A leucine at the end of a C-terminal helix is the hub of this site on the bacterial toxin RelG. Both chains of an antibody Fv close around it, with hydrophobic and charged neighbours on either side. All structures here, and the direction of every change in binding, are computed predictions that no measurement has confirmed.

Target sequence: MEKLSYEIIYHHEVKNDIAMIPANIRGRIKMAIETRLMTEPLKYGAPLRGTLKKYWKLRVGDYRIVYEVSEAEVIIYKIAHRREIYEESGLIKRILN

Starting antibody: VH: DVQLQESGPSLVKPSQTLSLTCSVTGDSITNQDWSWIRKFPGNRLEYMGFVKPTGSTYYNPSLKSRISITRDTSKNQYYLDLNSVTTEDTATYYCANRIAEYWGQGTLVTVSA VL: DIVLTQSPATLSVTPGNSVSLSCRASQSVSDLLHWYQQKSHESPRLLIKYATESESGIPSRFSGSGSGTDFTLSINSVETEDFGMYFCQQLGVDIATFGGGTKLEIK

In silico complex, binder last:
């Protein structure tokens, strides 16, 4: 009896992202990762636009989790406030590194 | 430090498949994205494609029907297959990481009858 | 498609003088641009990453500037070992592209 589940892989800078987030929001983000991204990442998220159309975002209140989905993995690249997540150059650099 | 070394034939006949190997030392190929880049006579560089640690690939649209990039993580190697070559595929072929920070020495492949 | 246009195609300089090499993108690439040097019979060498950041071990006489569509590689007090080809490369989540190169040669 094995349910479909995704392994979550964090970009090494995500720990710094989380450190800047209020503690009550961190708990909501953790729950969102566990209940939505580990199970149905393509159902609960939405694709980004333009050059980043192969990447996804999940909304948690005013925050966004940017991720990529492969066969059995979800790679989380950035977690930031919706206003800050639109800094495309910084996000691309994370994806490239 | 990461080092890359290309290997494979220096001469390939038209309509055949060009097959190259990149051997990587100093890091595991599962730790980043790896690419193939070629330089034509006349100093024009072309980024051919890359493979991610997950095995997912991205190919230059000009090549996508002919190109395949694969890897063998147990040998720490990744590969280029370019099908149906013509003389216009004559170039120096380089392996590199995705952002082209590390480059192999390059190998000249001539496509000639 | 992003086209990178490098100018001039050839730049002749006397050692000791300073030069600037241009790379122009057909649309904004933000700061996602690398500069490479390639000498005869060698592989390309990364000099400047992300428009302005010097790669480790690169002499301080090399510097990069610009953002968006107009980028410059500057070489202060050119040395004889600097002659060769220089390429710019734009980066993105898809396939990168390269400029046509500038040949730096002795005057």
């Amino acid at each position: 009896m094995e349910k479909l589940s995704y392994e979550i892989i964090y970009h090494h800078e995500v720990k710094n992202d989380i450190a800047m987030i209020p503690a009550n929001i961190r708990g909501r983000i953790k729950m969102a990762i566990e209940t939505r991204l580990m199970t149905e990442p393509l159902k609960y998220g939405a694709p980004l636009r333009g050059t980043l159309k192969k990447y996804w975002k999940l909304r948690v209140g005013d925050y966004r989790i940017v991720y990529e989905v492969s066969e059995a993995e979800v790679i989380i690249y950035k977690i930031a406030h919706r206003r800050e997540i639109y800094e495309e150059s910084g996000l691309i650099k994370r994806i490239l590194n | 430090d990461v080092q890359l070394q290309e290997s494979g034939p220096s001469l390939v006949k038209p309509s055949q498949t060009l097959s190259l190997t990149c051997s990587v030392t100093g890091d595991s190929i599962t730790n980043q994205d790896w690419s193939w880049i070629r330089k034509f006579p006349g100093n024009r560089l072309e980024y051919m494609g890359f493979v991610k640690p997950t095995g997912s690939t991205y190919y230059n649209p000009s090549l996508k029907s002919r190109i395949s990039i694969t890897r063998d993580t147990s040998k720490n190697q990744y590969y280029l297959d370019l099908n149906s070559v013509t003389t216009e595929d004559t170039a120096t072929y380089y392996c590199a990481n995705r952002i082209a920070e590390y480059w192999g020495q390059g190998t000249l492949v001539t496509v000639s009858a | 498609d992003i086209v990178l246009t490098q100018s001039p195609a050839t730049l002749s300089v006397t050692p000791g003088n300073s030069v600037s090499l241009s790379c122009r993108a057909s649309q904004s690439v933000s700061d996602l641009l690398h500069w490479y040097q390639q000498k005869s019979h060698e592989s390309p060498r990364l000099l400047i990453k992300y428009a302005t950041e010097s790669e480790s071990g690169i002499p301080s006489r090399f510097s990069g500037s610009g953002s968006g569509t107009d980028f410059t590689l500057s070489i202060n007090s050119v040395e004889t070992e600097d002659f060769g080809m220089y390429f710019c490369q734009q980066l993105g989540v898809d396939i990168a592209t390269f400029g046509g190169g500038t040949k730096l040669e002795i005057k």

Antibody residues are marked HC (heavy chain) or LC (light chain) and numbered sequentially along each chain; unmarked residues belong to RelG. The central leucine, Leu96, meets HC Arg98, HC Ile99 and LC Leu91. Each mutant is compared with the parent, the best design so far.

The first mutant has histidine in place of HC Tyr58, which rests against Lys54, and proline in place of LC Asp31, which hydrogen-bonds to Ser89 and forms a salt bridge with Lys93. It is predicted to bind far more weakly. No reliable complex emerges. Proline can supply neither of the aspartate's polar contacts, though the histidine may also contribute.

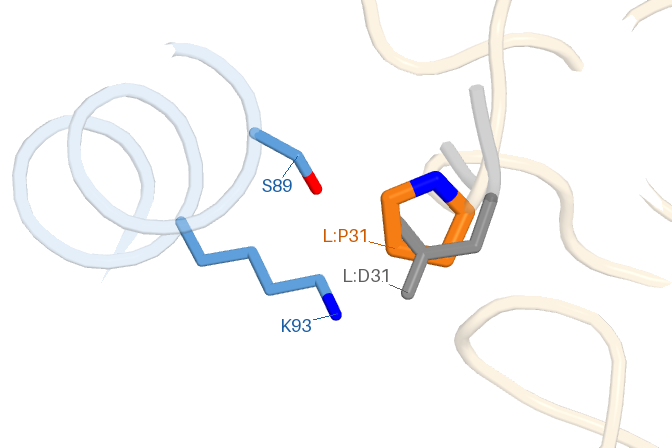
Proline in place of LC Asp31, overlaid on the parent's pose, with the old side chain gray, the new one orange, and RelG's Ser89 and Lys93 blue. These views use one predicted model apiece and draw its polar contacts as dashes; the discussion ignores those that don't recur across predictions.

Isoleucine in place of HC Arg98, beside Leu96, is paired with asparagine in place of LC Val93, which nestles among Leu52, Tyr55, Ile92 and Ile95. The pair is expected to reduce affinity sharply. The binding mode becomes uncertain, but an amide would plausibly be costly to bury in this hydrophobic pocket.

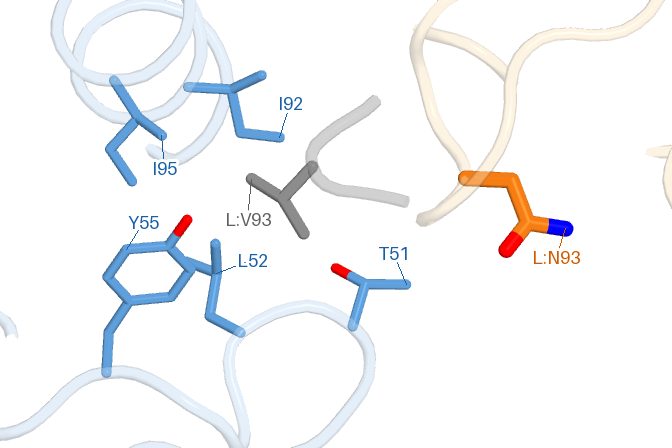
Asparagine in place of LC Val93, overlaid on the parent's pose near Thr51, Leu52, Tyr55, Ile92 and Ile95.

Serine in place of HC Lys52, the salt-bridge partner of Glu68, comes with lysine in place of HC Arg98, against Leu96. This is a much poorer predicted binder, with no dependable placement on RelG. Serine cannot keep the ion pair, and lysine may imitate arginine's flat guanidinium poorly.

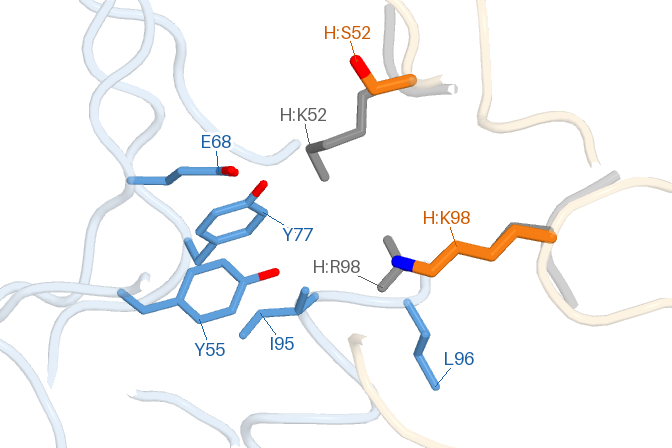
Lysine in place of HC Arg98 and serine in place of HC Lys52, with Tyr55, Glu68, Tyr77, Ile95 and Leu96.

Lysine in place of HC Pro53 and serine in place of LC Ala96 alter positions with no persistent target contact. Together they are expected to enhance affinity, and this mutant becomes the parent. Neither new residue engages RelG steadily, so the contacts leave the gain unexplained.

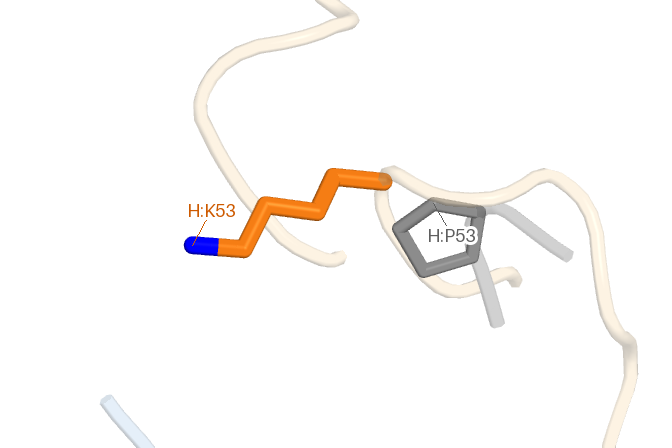
Lysine in place of HC Pro53, with no RelG residue near enough to draw.

Next come histidine in place of LC Tyr50, which lies along Lys93 and hydrogen-bonds to Asn97, and phenylalanine in place of LC Leu91, against Leu96. Predicted binding is far weaker. Both new rings keep the packing, but the hydrogen bond disappears. Histidine's shorter reach or crowding by phenylalanine could be responsible.

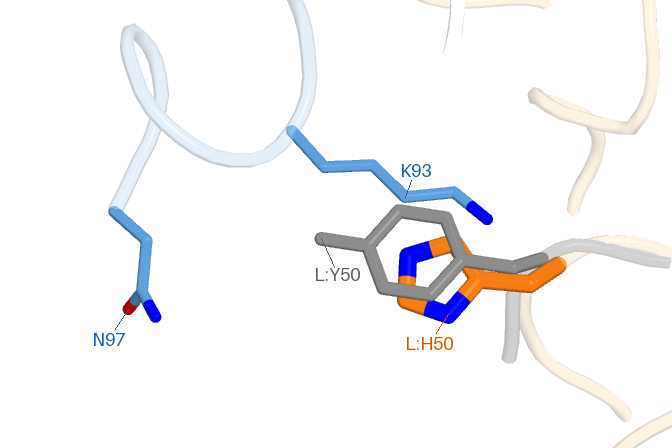
Histidine in place of LC Tyr50, with Lys93 and Asn97.

Asparagine in place of HC Ser56, which grazes Ser70, accompanies valine in place of HC Ile99, against Leu96. Expected affinity is essentially unchanged, and the parent stays. Both contacts persist, suggesting that a slightly smaller branched side chain still covers this side of Leu96.

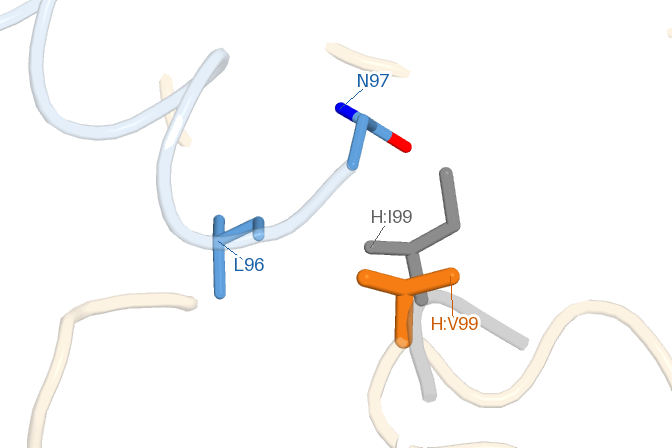
Valine in place of HC Ile99, with Leu96 and Asn97.

Another mutant carries arginine in place of HC Ser56, near Ser70, and leucine in place of LC Val93, in the hydrophobic pocket. It is a comparable predicted binder and is not kept. Arginine only brushes Ser70, while leucine meets the same residues as valine, so the pocket appears to accept a little more hydrocarbon.

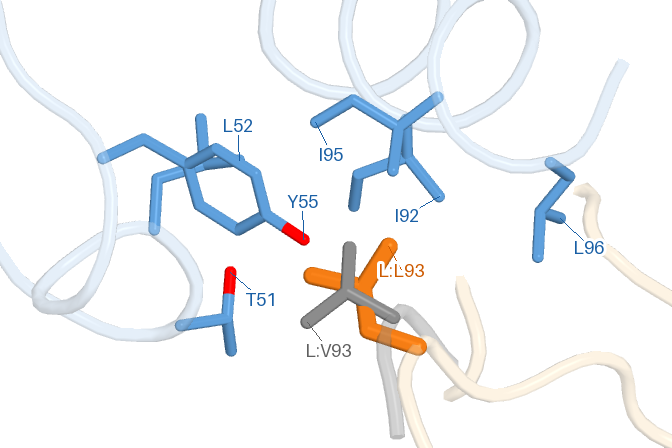
Leucine in place of LC Val93, with Thr51, Leu52, Tyr55, Ile92, Ile95 and Leu96.

Glutamate in place of LC Leu32, which covers Ile92 and Lys93, is combined with phenylalanine in place of the pocket residue LC Val93. A large reduction in affinity is expected, and no credible complex is found. The ring may be too bulky, or a carboxylate may sit badly against Ile92 despite the nearby lysine.

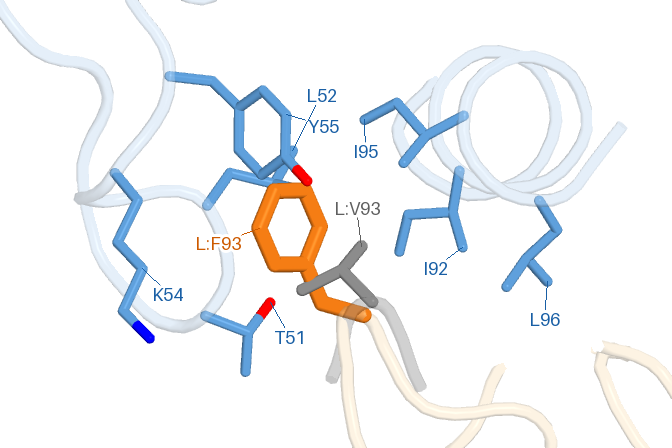
Phenylalanine in place of LC Val93, overlaid on the parent's pose near Thr51, Leu52, Lys54, Tyr55, Ile92, Ile95 and Leu96.

Phenylalanine in place of HC Arg98 and isoleucine in place of LC Leu91 both change neighbours of Leu96; in this parent the arginine also hydrogen-bonds to the Ile95 backbone. The mutant is predicted to bind much more weakly. Phenylalanine still meets Leu96 but cannot donate that bond, and isoleucine scarcely reaches Leu96. Hydrophobicity alone seems insufficient here.

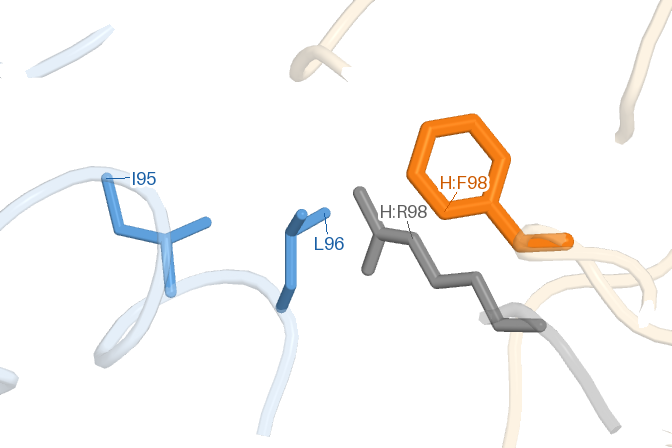
Phenylalanine in place of HC Arg98, with Ile95 and Leu96.

Glutamate in place of HC Ser56, near Ser70, joins aspartate in place of HC Arg98, the partner of Ile95 and Leu96. The result is a far poorer predicted binder whose orientation is unresolved. Charge reversal is a likely cause, since aspartate offers no donor to a backbone carbonyl, though the glutamate's share is unknown.

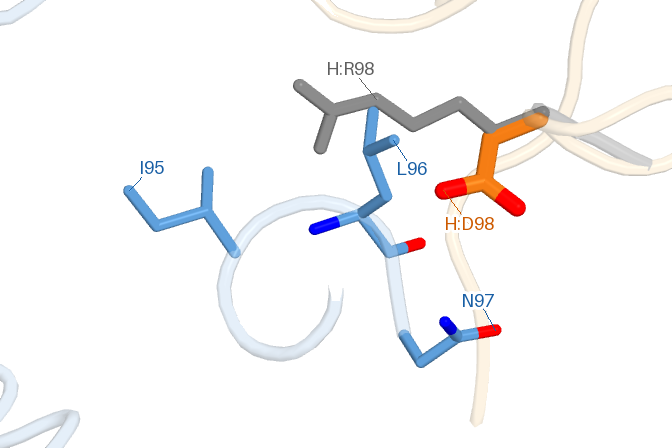
Aspartate in place of HC Arg98, overlaid on the parent's pose near Ile95, Leu96 and Asn97.

With phenylalanine in place of HC Ser56, near Ser70, and glutamate in place of LC Tyr50, which contacts Lys93 and Asn97, expected affinity falls steeply. Phenylalanine settles against Ser70 and Glu71, and glutamate pairs with Lys93 but loses Asn97. The added contacts apparently cannot repay the loss of the tyrosine.

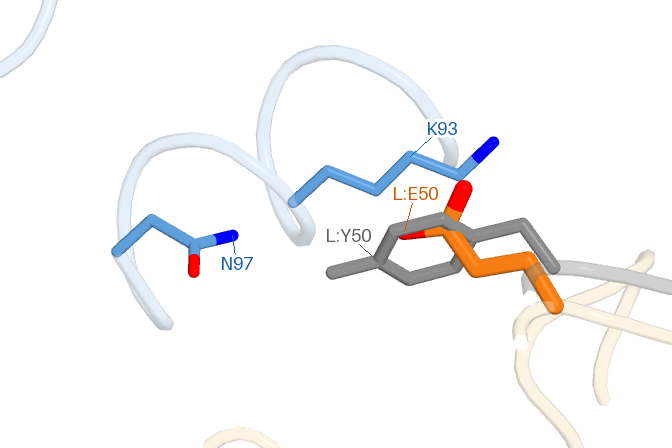
Glutamate in place of LC Tyr50, with Lys93 and Asn97.

Aspartate in place of LC Tyr50, again beside Lys93 and Asn97, appears with valine in place of LC Gly92, which skims Leu96. Much weaker binding is predicted. Aspartate forms a salt bridge to Lys93 without the Asn97 bond, and valine lightly touches Thr51 and Ile92. An ion pair may be worth less here than an aromatic ring, and valine could also strain its loop.

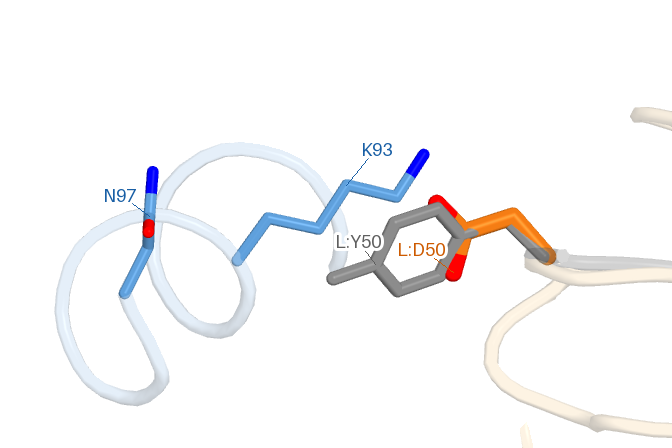
Aspartate in place of LC Tyr50, with Lys93 and Asn97.

Histidine in place of HC Asp33, which grazes Ile95, is paired with tyrosine in place of HC Thr54, which in this parent only brushes Glu73 and Ile75. The mutant is predicted to bind more tightly and becomes the parent. Tyrosine spreads over Ile9, Ile75 and Tyr77 on RelG's strands, histidine lies against Asn97, and the inherited HC Lys53 now hydrogen-bonds to the Asn97 backbone. Covering the hydrophobic strand surface and holding the chain end probably help, although their shares cannot be separated.

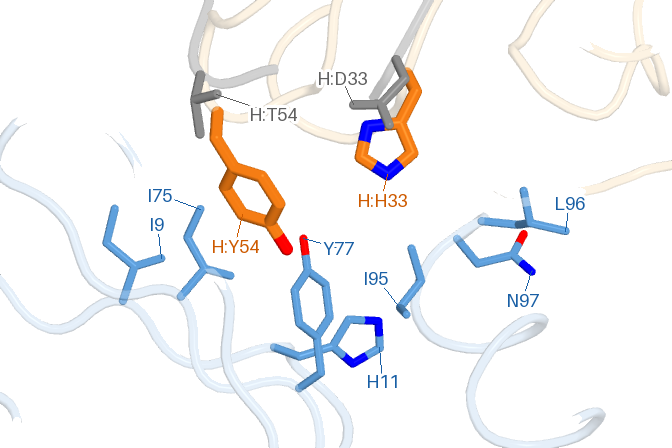
Tyrosine in place of HC Thr54 and histidine in place of HC Asp33, with Ile9, His11, Ile75, Tyr77, Ile95, Leu96 and Asn97.

Aspartate in place of LC Tyr50, now contacting only Lys93, returns alongside isoleucine in place of LC Gly92, near Leu96. These mutations are expected to reduce affinity. Aspartate pairs with Lys93, isoleucine meets Ile92, and LC Asp94 gains a hydrogen bond to Tyr55. However, LC Val93 trades Leu52 and Tyr55 for Thr51, and HC Ile99 loses Leu96, suggesting that the new contacts come at the expense of the core.

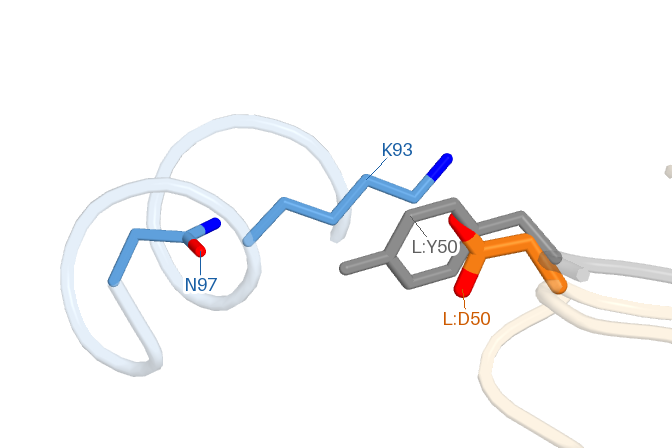
Aspartate in place of LC Tyr50, with Lys93 and Asn97.

Histidine in place of HC Tyr58, here hydrogen-bonded to Lys54, and serine in place of LC Val93, in the hydrophobic pocket, give a poorer predicted binder. Histidine keeps the bond and LC Asp94 gains one to Tyr55, but serine makes no lasting contact. The vacated pocket is the likelier cause.

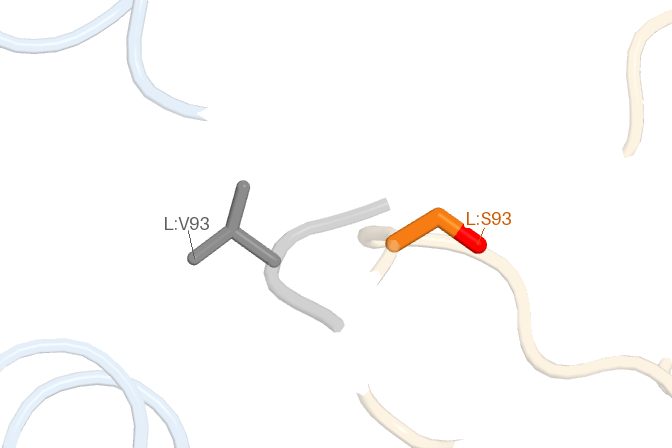
Serine in place of LC Val93, with the parent overlaid on the mutant's pose and no RelG residue near enough to draw.

Glutamine in place of LC Glu53, which has no stable target contact, comes with proline in place of the pocket residue LC Val93. Predicted affinity stays about level, and the parent is retained. Proline touches Thr51, Leu52, Tyr55 and Ile92 while giving up Ile95; its compact nonpolar ring seems an adequate substitute.

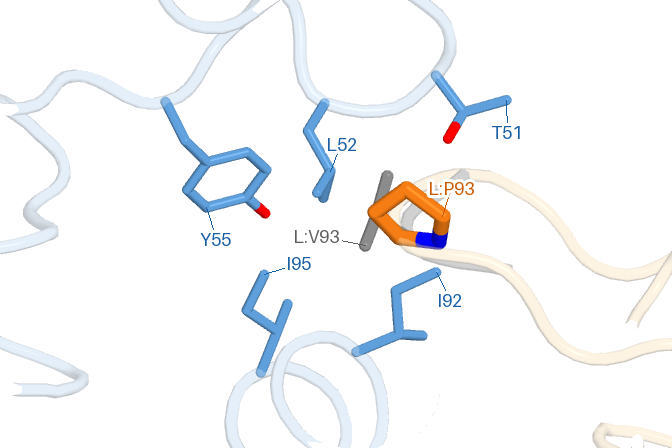
Proline in place of LC Val93, with Thr51, Leu52, Tyr55, Ile92 and Ile95.

Glycine in place of HC Ser56, near Ser70, also accompanies proline in place of LC Val93 in the pocket. This mutant is predicted to bind about as tightly as the parent and is set aside. Proline repeats its contacts, and glycine loses the marginal one with Ser70, which apparently matters little.

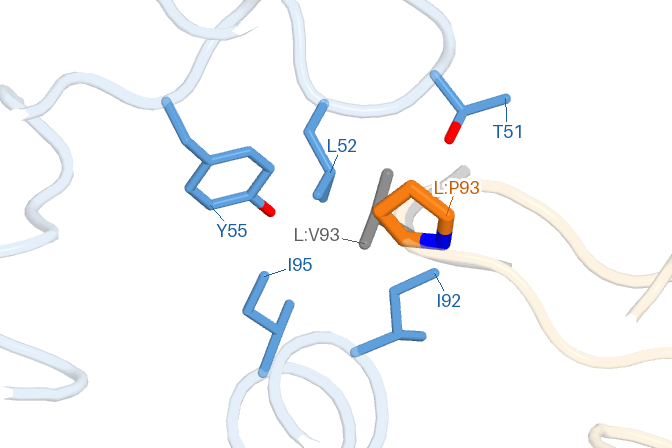
Proline in place of LC Val93, near Thr51, Leu52, Tyr55, Ile92 and Ile95.

Isoleucine in place of LC Val29, which makes no sustained contact with RelG, is combined with the same proline in place of LC Val93. No appreciable change in affinity is expected, so the parent stands. Isoleucine also stays off the interface, and proline again exchanges Ile95 for Thr51, seemingly an even trade.

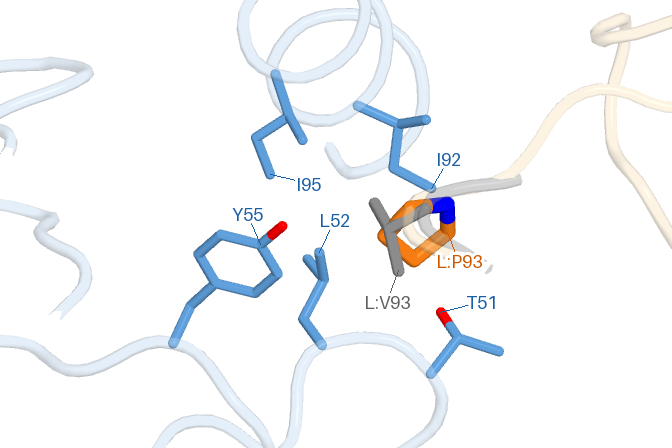
Proline in place of LC Val93, beside Thr51, Leu52, Tyr55, Ile92 and Ile95.

The best design overall has histidine in place of HC Asp33, lysine in place of HC Pro53, tyrosine in place of HC Thr54 and serine in place of LC Ala96. It is a far better predicted binder than the starting antibody, with a confidently modelled interface.

Final antibody: VH: DVQLQESGPSLVKPSQTLSLTCSVTGDSITNQHWSWIRKFPGNRLEYMGFVKKYGSTYYNPSLKSRISITRDTSKNQYYLDLNSVTTEDTATYYCANRIAEYWGQGTLVTVSA VL: DIVLTQSPATLSVTPGNSVSLSCRASQSVSDLLHWYQQKSHESPRLLIKYATESESGIPSRFSGSGSGTDFTLSINSVETEDFGMYFCQQLGVDISTFGGGTKLEIK

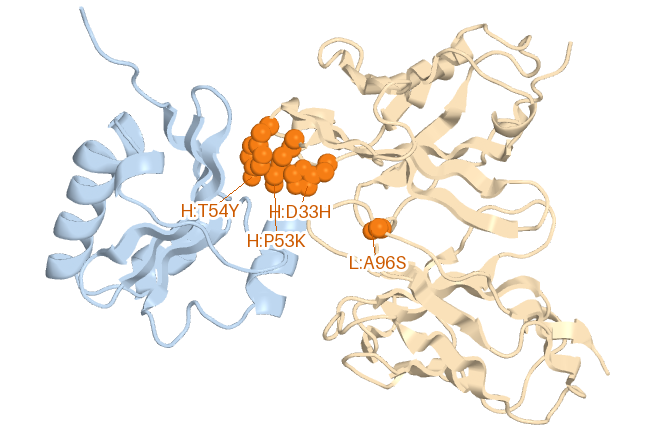
The whole final complex, with RelG pale blue, the antibody pale orange, and side chains that differ from the start as orange spheres.

The predictions favor a binder that encloses Leu96 with aliphatic side chains at HC 99 and LC 91, while HC Arg98 bonds to the Ile95 backbone. LC 93 suits a modest nonpolar residue such as valine, leucine or proline, with LC Leu32 covering Ile92 and LC Tyr50 lying along Lys93. The favored heavy chain extends this core, placing HC Tyr54 over Ile9, Ile75 and Tyr77, and HC His33 and HC Lys53 at Asn97. Complementary charges surround it: HC Lys52 with Glu68, LC Asp31 with Lys93, and LC Asp94 with Lys54, which HC Tyr58 also engages. HC 56 tolerates several side chains.

Because the mutations come in pairs, blame for any one is inferred. Still, the predictions argue against replacing HC Arg98, putting polar or bulky aromatic residues at LC 93, enlarging LC Gly92, breaking the existing ion pairs, or exchanging the ring of LC Tyr50 for a new salt bridge.